Q: The target is a helix-turn-helix DNA binding domain protein: MATKTETLIQCYGDKAADVLADKTIPASWLAKQLTQAGYPISATVIKDHRRKQANTTPHEEENQ

The starting minibinder has 91 residues: SAAERRANRNFDRMVASGKLRISDRTLRAAMRNESSKKSDLRSLKRSGASDSSISSLESFLRQMYRNNRKLARLRRRRAREEAAAGGGANQ

Modelled complex:
């Protein structure tokens, strides 16, 4: 089952993946921007996405 | 560009399958919001985001708004075709 963040990554690719994972971009600010662009998503969903990646992939896939 | 064309194709597929749903009202509002994105990105820069992060975010949002404009054009075209084909519009 694809989450809202996974759906964005399926559609927009690495640009979405990089932006969603970037902790220097506040999750509430990003959720507002995506919602304003027509993709409703909450800050909680973005925060959960970031935490889920930290738990399921203990080190980043930086050289694949 | 190839990456932009791929995202455009994926957007069309996902709208057709129902994974992405954007009402006409939401789409209209989103297109009005596009004009304010530069001001919002400057605010993010002041909060300490790197130039690289801001550039990636701007590129991502620009692609989303480009897809929105395409969808709005298709919906307006389809509405005109339906009115012409047999809607019996009296105004």
């Amino acid at each position: 089952m694809a989450t809202k963040t996974e759906t964005l990554i399926q559609c927009y690719g690495d640009k979405a993946a990089d932006v969603l994972a970037d902790k220097t971009i506040p999750a509430s600010w990003l959720a507002k921007q995506l919602t304003q662009a027509g993709y409703p998503i909450s800050a909680t969903v973005i925060k959960d996405h970031r935490r889920k990646q930290a738990n399921t992939t203990p080190h980043e896939e930086e050289n694949q | 560009s190839a990456a932009e064309r791929r995202a455009n194709r994926n957007f069309d597929r996902m709208v057709a399958s129902g994974k992405l749903r954007i009402s006409d009202r939401t789409l209209r509002a989103a297109m009005r919001n596009e004009s304010s994105k530069k001001s919002d990105l400057r605010s993010l820069k002041r909060s300490g985001a790197s130039d690289s992060s801001i550039s990636s975010l701007e590129s991502f949002l620009r692609q989303m708004y480009r897809n929105n404009r395409k969808l709005a054009r298709l919906r307006r075209r389809r509405a005109r075709e339906e009115a012409a084909a047999g809607g019996g519009a009296n105004q």

Where do they meet?

A: Binder helix 1 lies against target Cys11 and Tyr12, helix 2 runs past target Trp29, Gln33 and Ala37, and helix 3 covers the surface between, including target Val19 and Leu34. All structures and binding changes here are computed, not measured.

Q: What does M14L/F60P do to the binder?

A: It is predicted to weaken binding greatly, and no reliable complex emerges. Binder Met14 originally touches target Thr7, Gln10 and Cys11, and Phe60 covers target Tyr12, Ala16, Val19 and Leu34. Proline removes that ring and probably disrupts helix 3, though either replacement could contribute.

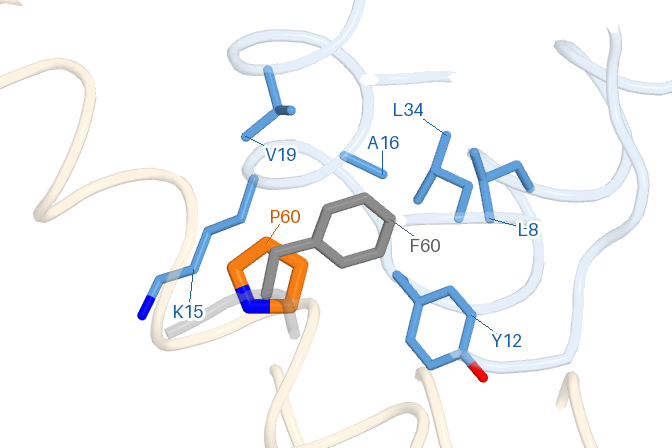
F60P near target Tyr12, Val19 and Leu34, with the old side chain gray, the new one orange and target residues blue. The close-ups each come from a single predicted structure, whose polar contacts are dashed; only those that persist from model to model count as bonds in the text.

Q: And A30L/N68M?

A: The calculation disfavors it. Binder Leu30 still touches target Ala37, but Met68 trades a hydrogen bond to that residue's backbone for packing against target Gly38, perhaps a poor exchange.

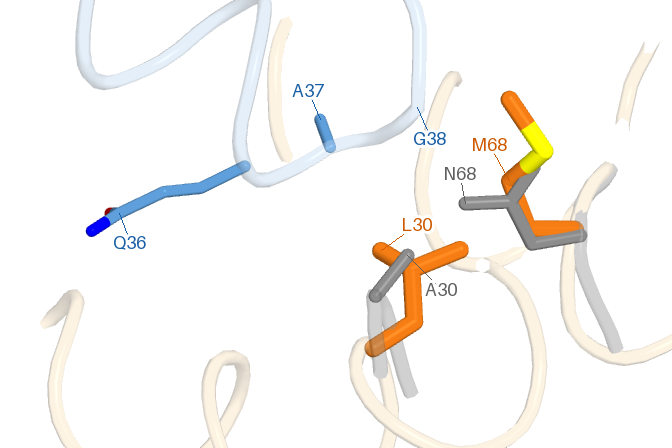
A30L/N68M beside target Ala37 and Gly38.

Q: What about S56T?

A: Predicted binding is essentially unchanged. Threonine's extra methyl group lets this helix 3 position rest against target Lys15 and Val19, where serine only grazes Val19, but the start remains the working design.

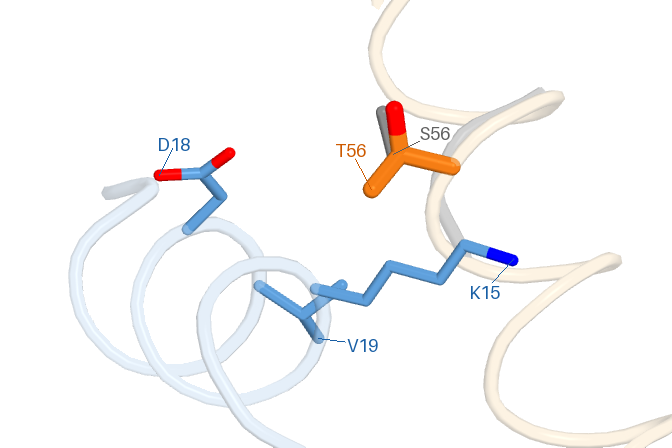
S56T with target Lys15, Asp18 and Val19.

Q: How does A30S/S56T fare?

A: It is predicted to strengthen binding and becomes the working design. Since S56T alone is neutral, A30S appears responsible, at least alongside it. Binder Ser30 touches target Ala37 just as alanine does, and Phe60 now reaches target Leu8, but why serine helps is unclear.

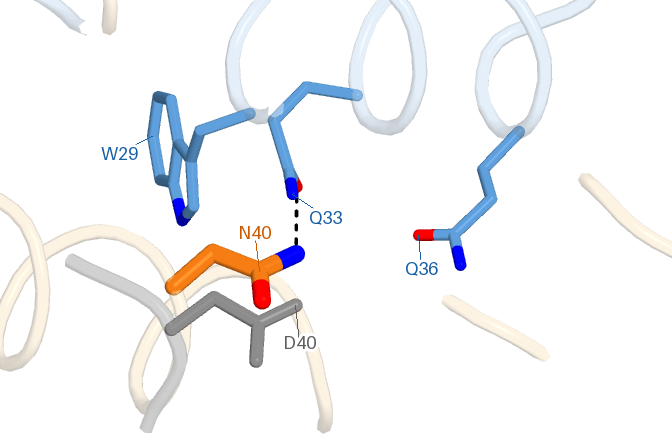
D40N with target Trp29, Gln33 and Gln36.

Q: Before that design, does A30Y/D40N change the starting binder?

A: Yes, it is strongly disfavored against the start and is not kept. With no dependable placement of the binder, the cause is uncertain. Tyrosine may crowd target Ala37, while asparagine may alter the hydrogen bond from binder Asp40 to target Gln33. The working design thus carries only A30S/S56T.

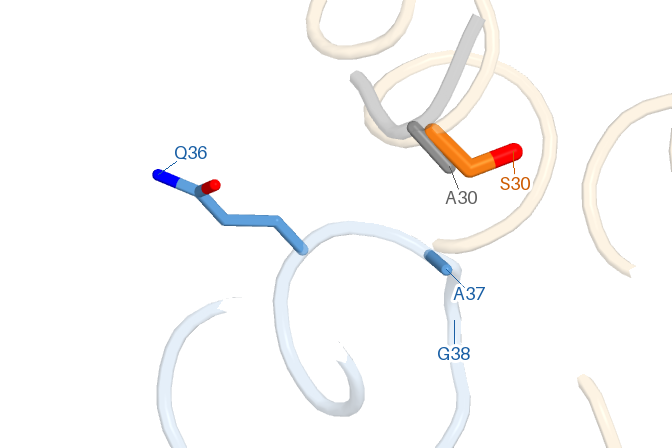
A30S beside target Gln36, Ala37 and Gly38.

Q: What happens on adding S36Q?

A: The calculation is indifferent, so Ser36 stays. Neither side chain at this helix 2 position keeps contact with the target.

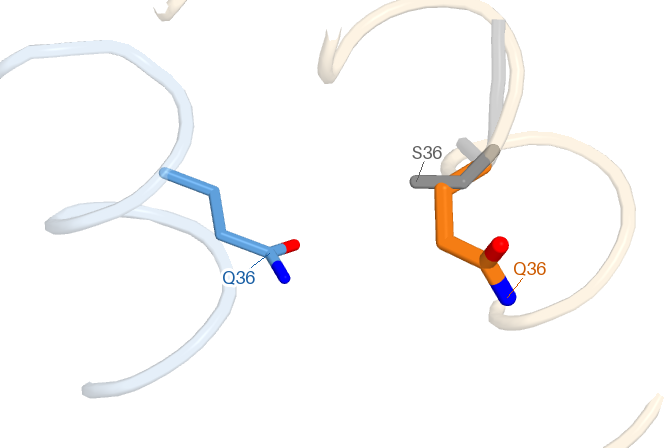
S36Q near target Gln36.

Q: And G48T/N67W?

A: This design is predicted to weaken binding. Binder Thr48, in a loop, gains a hydrogen bond to the backbone of target Thr24. Binder Trp67 lies against target Cys11 and Tyr12 but gives up asparagine's hydrogen bond to Tyr12, and Phe60 loses target Leu8. The losses may outweigh the gains.

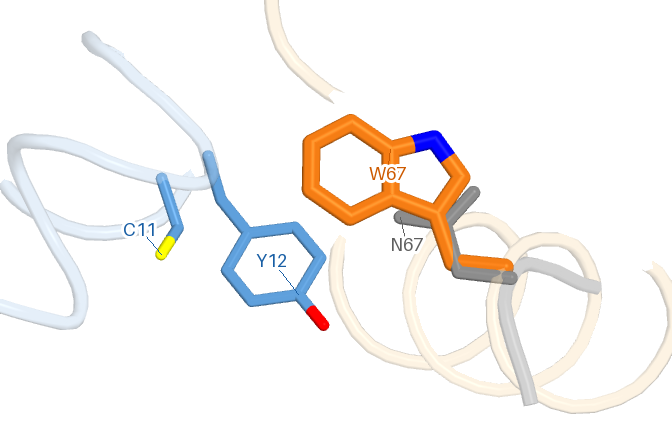
N67W with target Cys11 and Tyr12.

Q: What does K38L/K70R do?

A: It makes little predicted difference and is not kept. Neither position steadily engages the target before or after, although some contacts shift elsewhere.

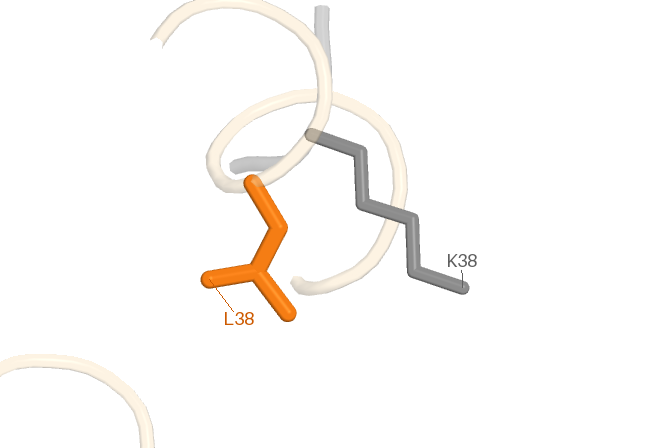
K38L, with no target residue close enough to draw.

Q: How about Q63Y/Y65L?

A: The calculation disfavors it heavily. Binder Tyr63 keeps glutamine's contact with target Tyr12, but Leu65 no longer reaches target Ala37. Binder Asn10 and Phe11 also stop packing against target Cys11, suggesting that these helix 3 replacements unsettle helix 1.

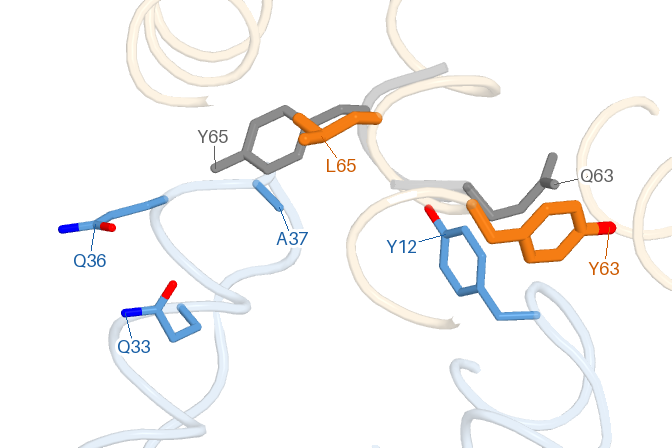
Q63Y/Y65L with target Tyr12 and Ala37.

Q: And A3E/Q63M?

A: The calculation favors it, making this the working design. Binder Glu3 forms a salt bridge with target Lys15, where alanine has no lasting contact. Binder Met63 keeps target Tyr12 and also meets Lys15. Charge pairing and nonpolar packing could both help, and their effects are not separated.

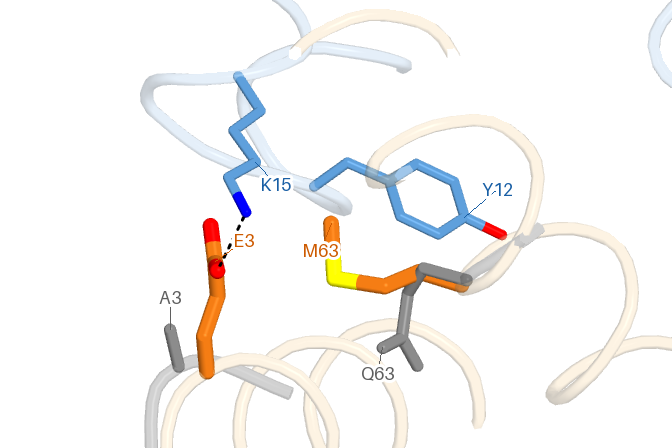
A3E/Q63M with target Tyr12 and Lys15.

Q: What comes of S30L/N33D?

A: Binding is predicted to weaken. Binder Leu30 still touches target Ala37, but Asp33 loses asparagine's packing and backbone hydrogen bond with target Gln36. Aspartate cannot donate a hydrogen bond to a backbone carbonyl, which may explain part of the loss.

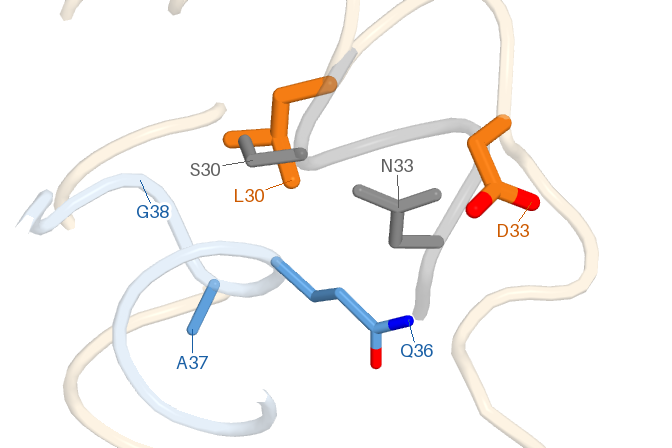
S30L/N33D beside target Gln36 and Ala37.

Q: What about M63E/M64G?

A: It is predicted to weaken binding sharply. Glycine removes binder Met64's packing against target Tyr12, Leu34 and Ala37, and tends to destabilize helices. Binder Glu63 gains a salt bridge to target Lys15 while Glu3 loses its own, so the added charge seems to offer little.

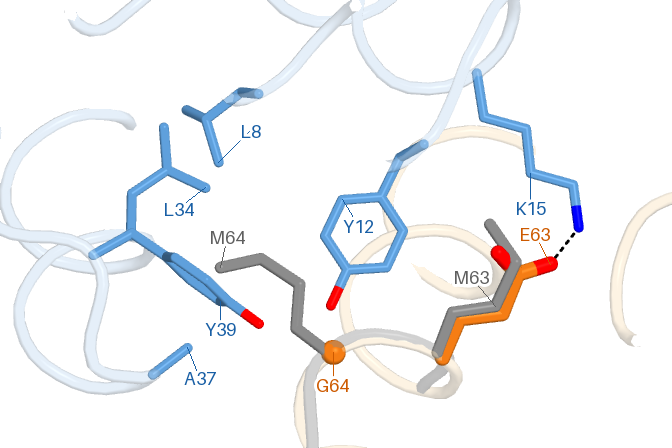
M63E/M64G with target Tyr12, Lys15, Leu34 and Ala37.

Q: And F11R?

A: This replacement is disfavored by the calculation. Arginine still touches target Cys11, but binder Asn67 loses its hydrogen bond to target Tyr12, and other helix 3 contacts slip. An uncharged ring probably suits this nonpolar spot better.

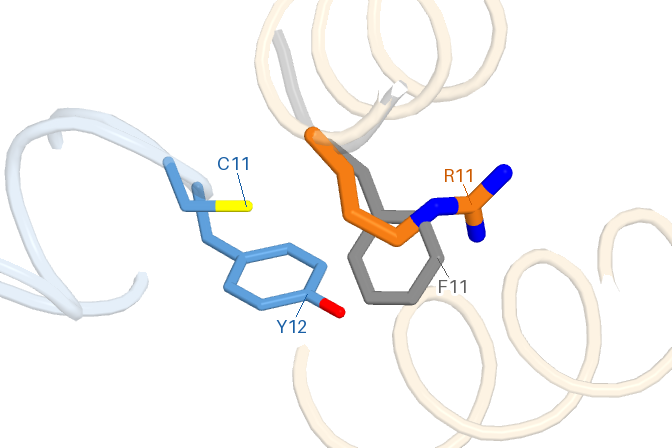
F11R beside target Cys11 and Tyr12.

Q: How does M63E/N68R fare?

A: Much weaker binding is predicted. Binder Arg68 bonds to the backbone of target Gln36 instead of Ala37, and neither Glu63 nor Glu3 rests against target Lys15. Helix 1 also loses contacts with target Cys11 and Tyr12, so the disturbance appears widespread.

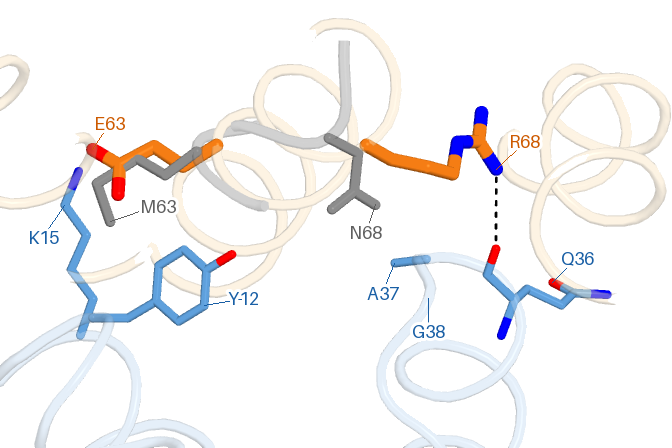
M63E/N68R with target Tyr12, Lys15, Gln36 and Ala37.

Q: What does L20I do?

A: Predicted binding stays about level, and Leu20 is retained. In this binder loop, isoleucine keeps target Thr7 and Cys11 and loses target Tyr39, apparently at little cost.

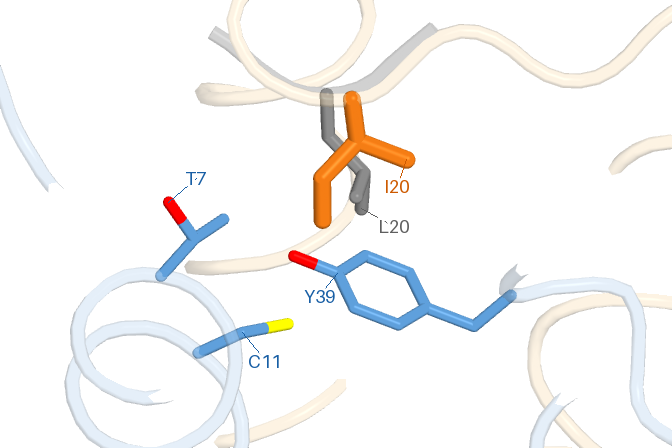
L20I with target Thr7, Cys11 and Tyr39.

Q: And N10D/M14A?

A: The calculation strongly disfavors it. Binder Asp10 loses asparagine's hydrogen bonds to the backbone of target Gln10 and Cys11. Binder Ala14 only brushes target Cys11, whereas methionine also spans target Thr7 and Gln10. Both losses plausibly loosen helix 1.

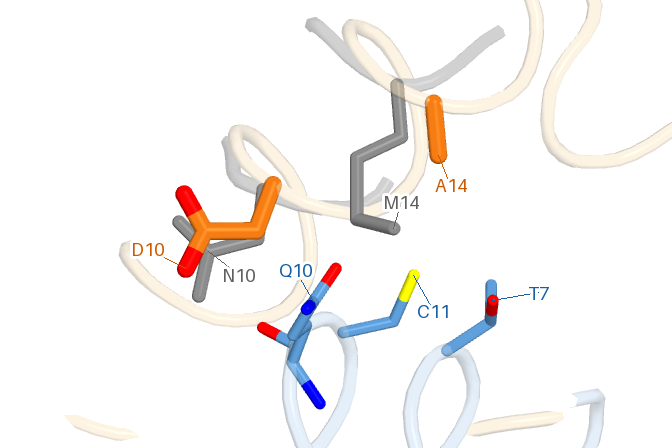
N10D/M14A with target Thr7, Gln10 and Cys11.

Q: What about K37L?

A: It is predicted to strengthen binding and joins the working design. Lysine at this helix 2 position has no stable target contact, and leucine merely grazes target Gln33. Binder Leu44 gains target Pro26, while Ser30 loses target Ala37 and Met63 loses target Lys15. These contacts do not clearly explain the gain.

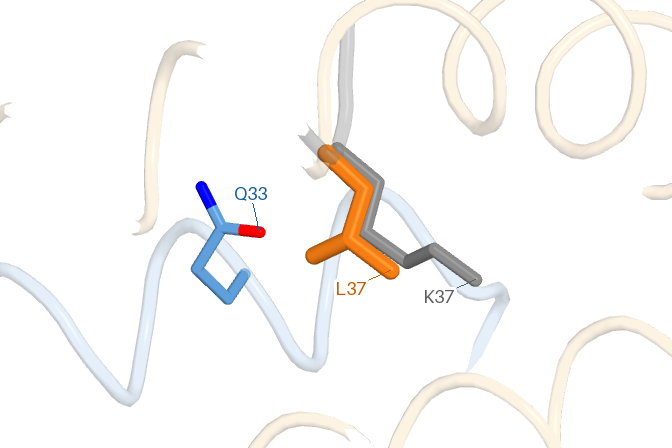
K37L near target Gln33.

Q: And L57V/M64W?

A: The calculation disfavors the pair. Binder Val57 keeps leucine's partners, target Val19, Ile25 and Trp29. Binder Trp64 retains target Tyr12 but exchanges target Leu34 and Ala37 for Leu8 and Tyr39, while Phe60 loses target Leu8. The bulky ring may fit less well than flexible methionine.

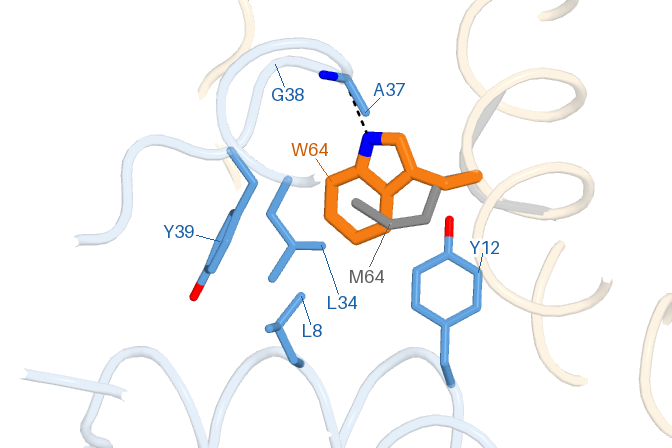
M64W among target Leu8, Tyr12, Leu34, Ala37 and Tyr39.

Q: Which design is best overall?

A: The one carrying A3E/A30S/K37L/S56T/Q63M, which has a confidently modelled interface and is strongly favored over the start: SAEERRANRNFDRMVASGKLRISDRTLRASMRNESSLKSDLRSLKRSGASDSSISTLESFLRMMYRNNRKLARLRRRRAREEAAAGGGANQ

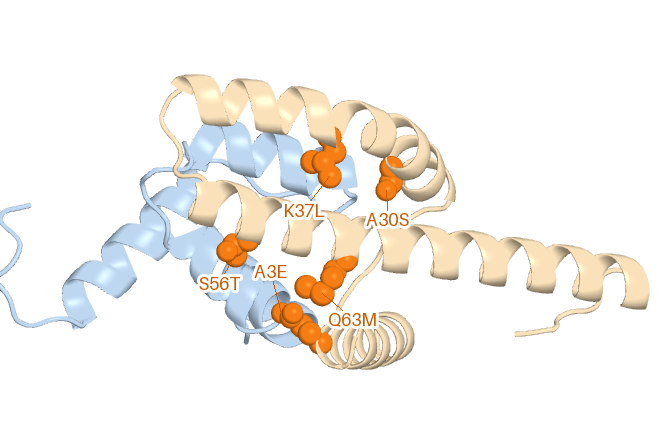
The whole final complex, with the target pale blue, the binder pale orange and side chains that differ from the start as orange spheres.

Q: What does this target want from a binder?

A: The predictions favor a nonpolar center, with binder Phe60 and Met64 against target Tyr12 and Leu34, and binder Phe11 and Met14 over target Cys11. Around it, they favor keeping neutral hydrogen-bonding side chains: binder Asn10, Asn33 and Asn68 to the target backbone, and Asn67 to target Tyr12. They also favor binder Glu3 together with Met63 near target Lys15, a small serine at binder position 30 and leucine at 37.

Designs that put proline or glycine in helix 3's contact face, bulk at position 30 or 64, or charge in place of Phe11 or the backbone-bonding asparagines are disfavored. Most of that evidence comes from paired replacements, so the individual preferences remain inferences.